Researcher: An arginine stands out at this site, on a strand with other arginines close by. The target is a putative addiction module toxin from Protochlamydia, possibly just one domain of it, and the binder is an antibody Fv.

Target: MKRYKLKFDCDLKKILSKIPKYDGVLLRKRMTLLEEDPRPNGALKLKGQDNSYRIRCGKYRIIYEIKDNELIVLIIDVDSRKDVYKGL

Starting Fv: VH: EVQLVQSGAEVKKPGESLKISCQAFGYSFTDYDMEWIRQMPGQGLEWIGLIDPDDSGANYNENFKGQATLSADKSSSTAYLQWSSLKASDTAMYFCARQTYDLDGFNVLDYWGQGTMVTVSS VL: DVVMTQTPLSLPVTPGEPASISCTSGQSLLLSSGITGLHWYLQKPGQSPKLLIYKLSNRFSGVPDRFSGSGSGTDFTLKISRVEAEDVGVYFCSQGRSKEWTFGQGTKLEIK

The predicted pose of the binder on its target:
């Protein structure tokens, strides 16, 4: 299987600085695996006709684009949910 | 503790529709993808589709687009598989399964529902 | 799609004897990292499938150590060192490298 190269269209350092350290380690592991398999089981193809996908990592989603001709996985965003409820 | 409880067996006629449920217990329903897999009589397992119960985003096996529809109700922690215009060849045991990942980030199907037998008699 | 092929399809075994089930994939499941995305499930009679072994050789929680998995990038083996009556059922190999789950045809293990 072809090996892809990760590239980033986001400020990963800033994103990771706002989350617990353990979550950041897991996110990086998840991203690294996309180099080996950019369409893992559970990859959700996003609507909009682009070659864009989302995968889960705990409470987070890694949003990325696959550029098959260039063998690039472009990380677009890490989507996190804020807890809007404070102990009901 | 993690448990997936599916609705009961159904007997259908060709052309009828199906809606089966899979209720999740013992974990945060919206934190995991839900997979649907069927087992045809006599053998194999066949992947139907995946739903993210948090926003209802779904992917389908291309062979079942237009027939299978996945949905989820967050308030009841329940995923649904709907199947339109059943054929006798759709007779199978239908399973839901929770998708998670191990420490290396690989996806696995770690807990499965008990299955829903659907018989479509011509 | 990655085609998964199991042999044998039926495996009668005397209790206490070893058993071996083979699985081959149409494409390599070995990543350059050394990880192999090959999993085994056991479906006992009247039950749903349950995860047995993941990523080639890792036993899932509660799985006895008489079960072991091994293989190369395309050829895989599940071994049971001493078959017990509770081991009867259908064994499936599966792969998680593509976006779709694909499964072998199953191997029915029975007591002679």
């Amino acid at each position: 299987m072809k090996r892809y190269k990760l590239k980033f269209d986001c400020d990963l350092k800033k994103i990771l600085s706002k989350i617990p350290k353990y979550d950041g380690v897991l996110l990086r592991k998840r991203m690294t695996l996309l180099e080996e398999d950019p369409r893992p089981n559970g990859a959700l193809k996003l609507k909009g006709q682009d070659n864009s996908y989302r995968i889960r990592c705990g409470k987070y989603r890694i949003i990325y684009e696959i550029k098959d001709n260039e063998l690039i996985v472009l990380i677009i965003d890490v989507d996190s949910r804020k807890d809007v409820y404070k102990g009901l | 503790e993690v448990q997936l409880v599916q609705s009961g067996a159904e007997v259908k006629k060709p052309g009828e529709s199906l809606k089966i449920s899979c209720q999740a217990f013992g974990y945060s329903f919206t934190d995991y993808d839900m997979e649907w897999i069927r087992q045809m009589p006599g053998q194999g397992l066949e992947w139907i589709g995946l739903i993210d119960p948090d926003d209802s985003g779904a992917n389908y096996n291309e062979n079942f687009k237009g027939q299978a529809t996945l949905s989820a109700d967050k308030s009841s922690s329940t995923a649904y598989l709907q199947w339109s215009s059943l054929k006798a060849s759709d007779t199978a045991m239908y399973f839901c399964a929770r998708q998670t990942y191990d420490l290396d980030g690989f996806n696995v199907l770690d807990y499965w529902g008990q299955g829903t037998m659907v018989t479509v008699s011509s | 799609d990655v085609v998964m092929t199991q042999t044998p399809l039926s495996l009668p075994v005397t209790p206490g004897e070893p058993a071996s089930i083979s699985c081959t994939s149409g494409q390599s499941l070995l990543l350059s990292s050394g990880i192999t995305g090959l999993h085994w499930y056991l479906q006992k009679p009247g039950q749903s499938p349950k995860l047995l072994i993941y990523k080639l050789s890792n036993r899932f929680s509660g799985v006895p150590d008489r079960f072991s998995g091994s293989g190369s990038g395309t050829d895989f083996t599940l071994k049971i060192s001493r078959v017990e009556a509770e081991d009867v059922g259908v064994y499936f190999c599966s792969q998680g490298r593509s976006k779709e789950w694909t499964f072998g045809q199953g191997t029915k293990l029975e007591i002679k």

Numbering is sequential along each chain, with HC and LC marking binder residues. What holds that arginine?

Modeller: Target R56 forms salt bridges with HC D33 and D52, while the LC loops lie along target E36 to N41. These structures are computed, and every effect on binding is a model's judgement of the interface, not a measurement. The best design so far is the template for each mutant.

Researcher: Briefly: HC T30I + LC G96S and binding?

Modeller: No real effect is predicted, so the template stays. HC position 30 hydrogen-bonds to target R56 through its backbone, which isoleucine does equally well. LC S96 rests on target N41, which glycine only grazes, but contacts elsewhere both come and go.

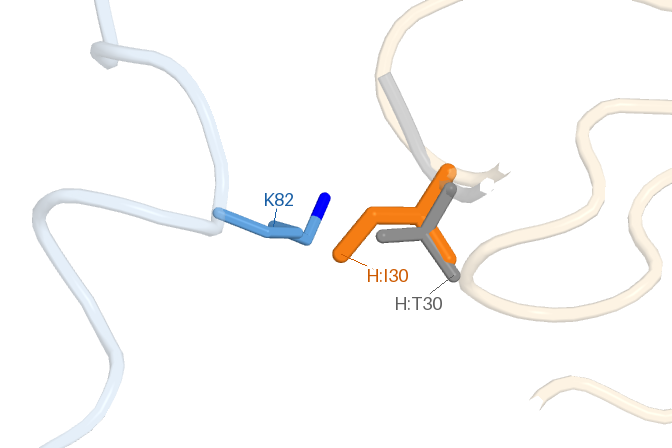
HC T30I near target K82, with the old binder overlaid on the new pose: old side chain gray, new one orange, target residues blue. The close-ups each come from a single predicted structure, whose polar contacts are dashed; a bond that most other predictions lack is treated as absent in the text.

Researcher: What would you expect HC G57K + N107S to do to binding strength?

Modeller: Probably nothing, and neither is kept. HC K57 leans against target R54, where glycine merely brushes target L44. HC S107 gives up asparagine's hydrogen bonds to target R30 and N41. Gain and loss may cancel, or both may matter little.

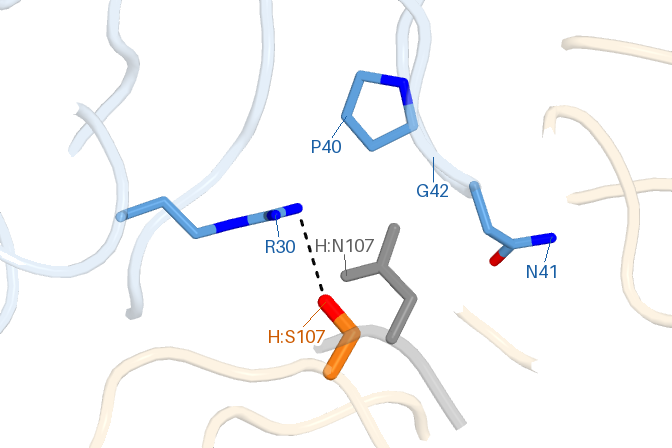
HC N107S with target R30, P40, N41 and G42.

Researcher: How does LC S98I stack up against the template?

Modeller: Behind it, by prediction. The serine lies at the edge of target D37 and R39. A greasy side chain may suit that charged patch poorly, but the mutant cannot be placed reliably, so this is a guess.

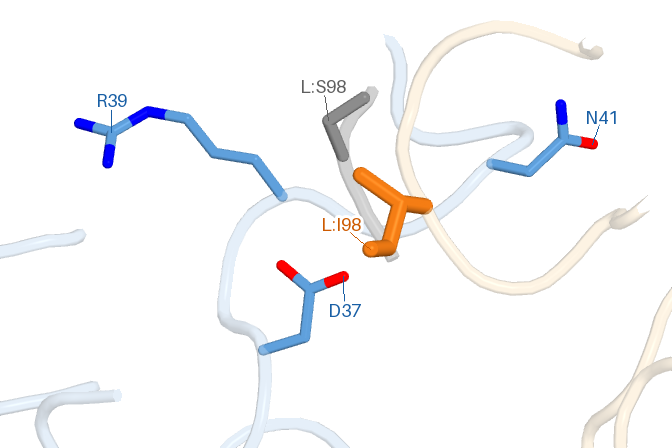
LC S98I with target D37, R39 and N41.

Researcher: Does HC L50Q + N59Y enhance binding?

Modeller: No, predicted binding falls sharply. HC L50 sits against target G42, and HC N59 touches target L44 and hydrogen-bonds to the A43 backbone. A polar glutamine or bulky tyrosine could spoil that close fit, though the mutant's pose is too uncertain to tell.

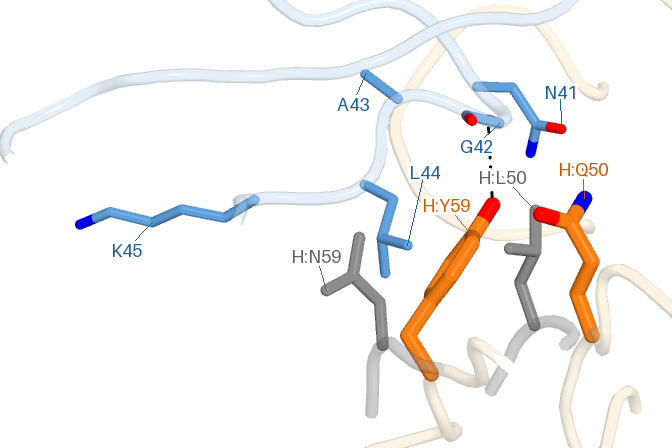
HC L50Q + N59Y with the target loop from N41 to K45.

Researcher: Does the Fv bind better with HC G57Q + LC S98T?

Modeller: Yes, better in the model, and this becomes the template. HC Q57 lies against target L44, which glycine hardly reaches. LC T98 gains backbone hydrogen bonds to target N41. Threonine is branched like isoleucine but keeps a hydroxyl, which may suit these polar surroundings. The credit could belong to either substitution.

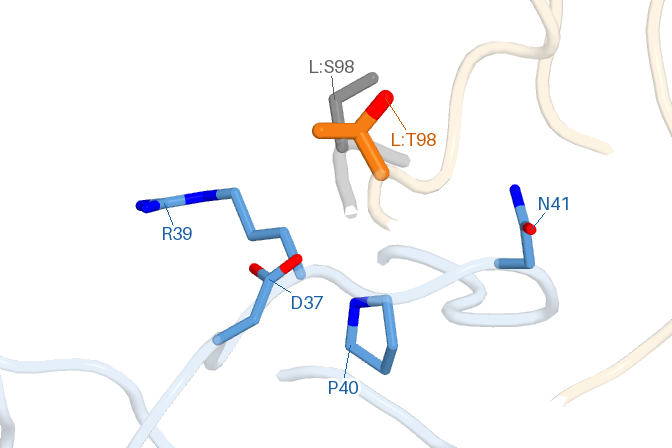
LC S98T with target D37, R39, P40 and N41.

Researcher: Does HC Y101S + LC R97K bring about stronger binding?

Modeller: Yes, much stronger binding is predicted, and both carry forward. HC Y101 rests on target G58, whereas serine hydrogen-bonds to the backbone of target R56 and G58, perhaps because a small residue lets the loop approach. LC position 97 trades contact with target M1 and salt bridges to E36 and D37 for a backbone hydrogen bond with N41. Their contributions cannot be separated.

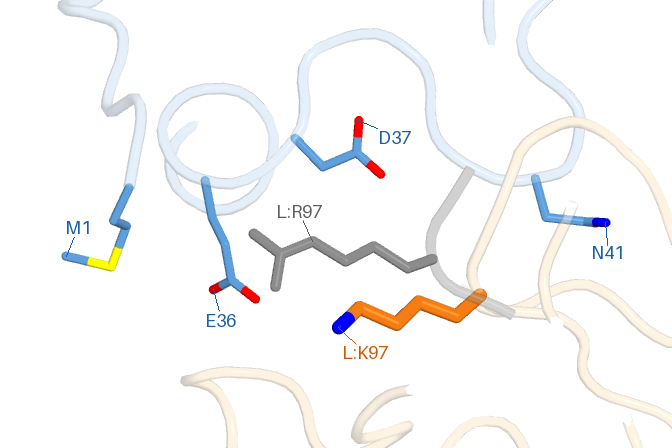
LC R97K with target M1, E36, D37 and N41.

Researcher: Briefly: HC Y32G + S101F and binding?

Modeller: The pair is predicted to impair it. HC position 32 only skims target R56 either way. HC F101 still touches R56 but loses serine's hydrogen bonds, consistent with a ring holding the loop away, although glycine could also loosen its own loop.

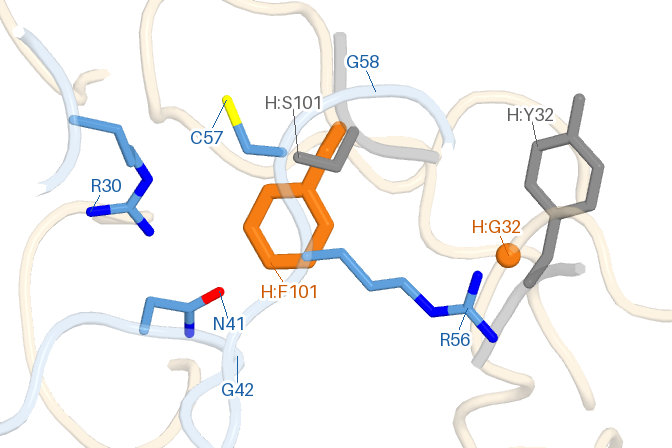
HC Y32G + S101F with target R30, N41, G42 and R56 to G58.

Researcher: What would you expect from HC T100Y?

Modeller: Probably stronger binding, so it joins the template. Threonine has no lasting contact, while tyrosine lies across target Y85, G87 and L88. HC Y32 and S101 now also meet Y85, and HC S28 hydrogen-bonds to target D83. The broad ring seems to recruit the target's C-terminal tail, and this gain belongs to one substitution.

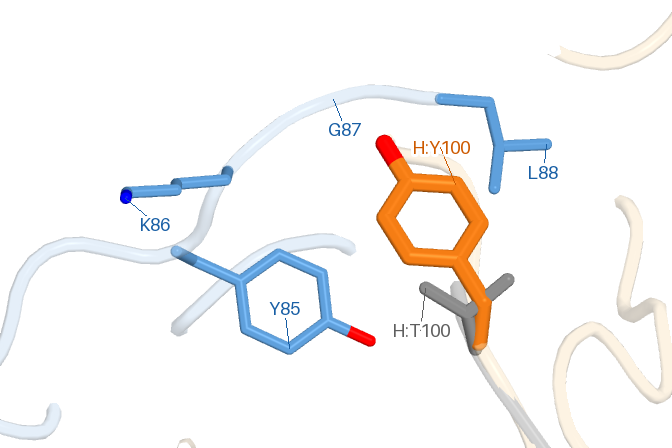
HC T100Y with target Y85 to L88.

Researcher: How does HC P53H + D110L compare with the template?

Modeller: Far behind it, as modelled. HC H53 loses proline's faint contact with target R56. HC D110 touches target L88, but leucine there does not, despite being hydrophobic. The HC S28 and Y32 contacts with the tail also vanish. Either substitution might reshape its loop.

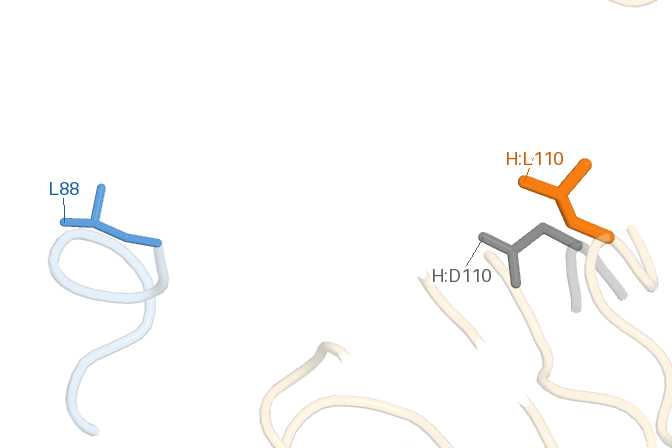
HC D110L with target L88.

Researcher: Does HC Y32N + Q57D enhance binding?

Modeller: No, it reduces predicted binding. HC N32 loses tyrosine's contact with target Y85. In this template HC Q57 reaches target L46 and hydrogen-bonds to the K47 backbone, whereas the shorter aspartate meets only L44. Both losses are plausible causes.

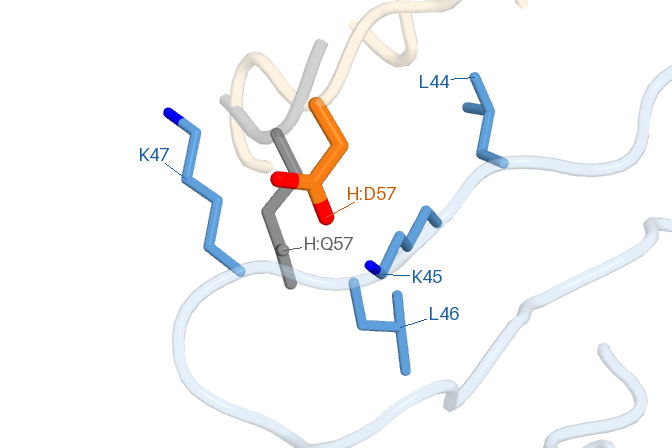
HC Q57D with target L44 to K47.

Researcher: Does the Fv bind better with HC D33F + P53V?

Modeller: No, worse in the model. HC F33 packs against target L44, R54 and R56, but forfeits aspartate's salt bridges to those arginines, and HC D52 loses its bridge to R56. HC V53 drops proline's slight touch on R56. Packing seems a poor replacement for charge here, though the lost proline may contribute.

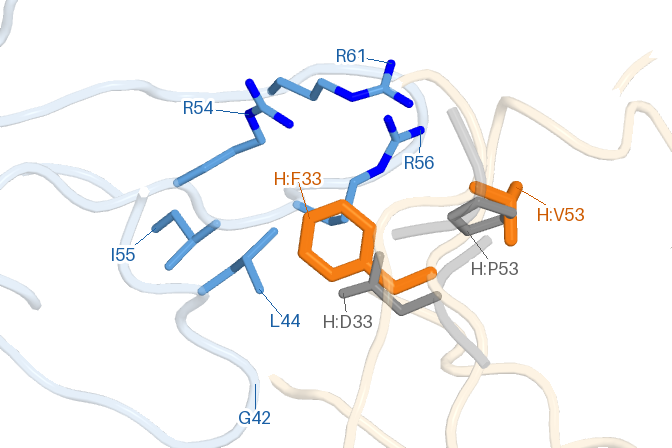
HC D33F + P53V with target residues including L44, R54, R56 and R61.

Researcher: Does HC Y100N + S101N bring about stronger binding?

Modeller: No, predicted binding weakens greatly. HC N100 loses the ring's hold on target Y85, G87 and L88. HC N101 still touches target R56, but serine's bonds to G58 and Y85 are gone. That fits a need for a large residue followed by a small one.

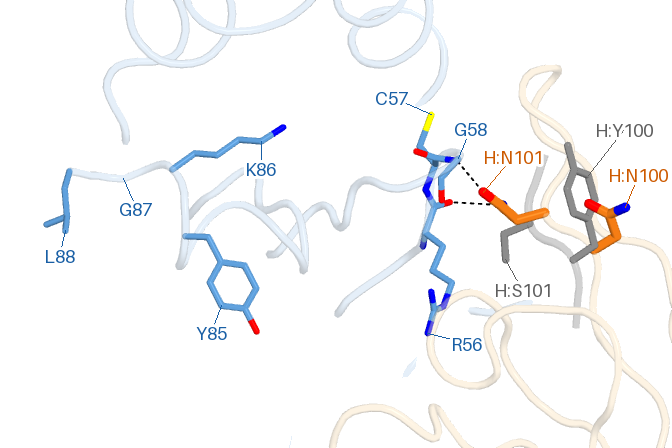
HC Y100N + S101N with target R56 to G58 and Y85 to L88.

Researcher: Briefly: HC L103D + F106V and binding?

Modeller: Essentially no predicted effect, so the template stands. HC position 106 has no stable contact before or after. HC L103 nestles among target L26, L27, C57, G58 and Y60, while aspartate keeps only L26. The contacts do not explain why that costs so little.

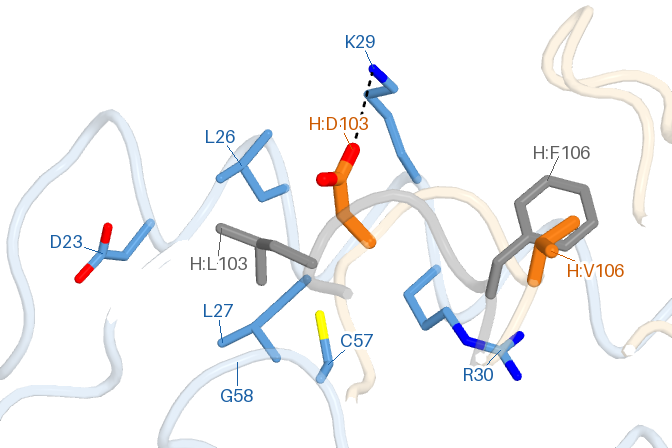
HC L103D + F106V with target residues including L26, L27, C57 and G58.

Researcher: What would you expect HC G105R + LC Y54L to do?

Modeller: Probably weaken binding a great deal. HC G105 only grazes target R30, while arginine presses against R30, L33 and P40, bringing positive charges together. LC L54, in the framework, loses tyrosine's contact with target L88. Repulsion and a looser tail could both contribute.

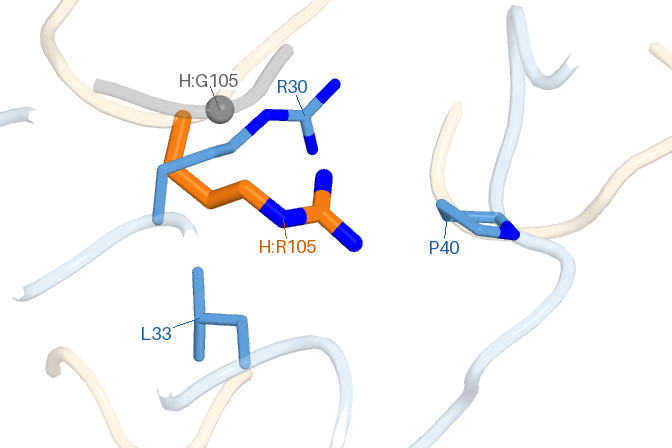
HC G105R with target R30, L33 and P40.

Researcher: How does HC D52L + V108F stack up against the template?

Modeller: Far behind it, by prediction. HC D52 forms salt bridges with target R54, R56 and R61, whereas leucine merely touches R54. HC F108 loses valine's contact with target L88. The missing charge is a likely cause, but is not tested alone.

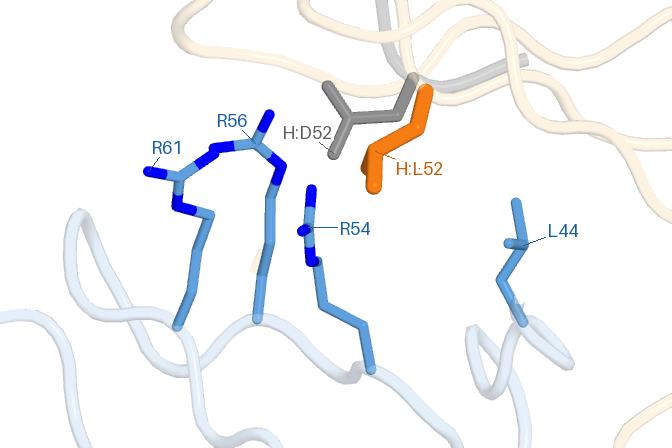
HC D52L with target L44, R54, R56 and R61.

Researcher: Which design is best overall?

Modeller: The one carrying HC G57Q + T100Y + Y101S and LC R97K + S98T. It is predicted to bind far better than the starting Fv, with a confidently modelled interface.

Its sequence: VH: EVQLVQSGAEVKKPGESLKISCQAFGYSFTDYDMEWIRQMPGQGLEWIGLIDPDDSQANYNENFKGQATLSADKSSSTAYLQWSSLKASDTAMYFCARQYSDLDGFNVLDYWGQGTMVTVSS VL: DVVMTQTPLSLPVTPGEPASISCTSGQSLLLSSGITGLHWYLQKPGQSPKLLIYKLSNRFSGVPDRFSGSGSGTDFTLKISRVEAEDVGVYFCSQGKTKEWTFGQGTKLEIK

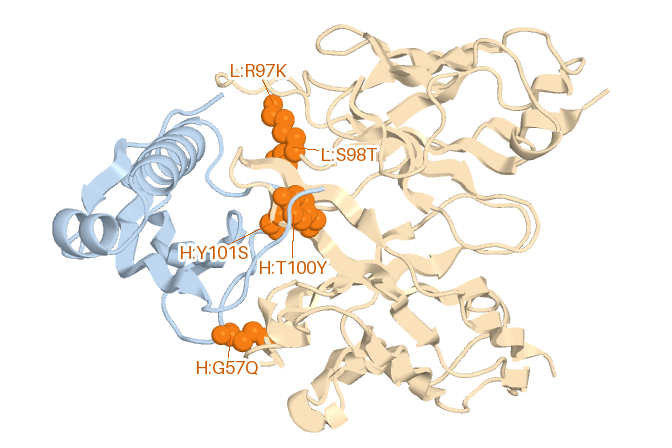
The final complex, target pale blue and binder pale orange, with side chains that differ from the start as orange spheres.

Researcher: So what does this target want from a binder?

Modeller: The predictions favor aspartates at HC 33, 52 and 54, facing target R54, R56, R61 and R81. They favor tyrosine at HC 100 against the tail from Y85 to L88, supported by HC Y32, V108, D110 and LC Y54. Beside it, HC 101 does best as a small serine that can approach the target backbone. HC L50, Q57 and N59 follow the target loop from G42 to K47, while LC K97 and T98 supply hydrogen bonds along D37 to N41.

They argue against hydrophobic replacements for the aspartates at HC 33 and 52, larger residues at HC 101, isoleucine at LC 98, positive charge beside target R30, and anything that loosens the tail. Most of this rests on paired substitutions, with only HC T100Y and LC S98I assessed alone.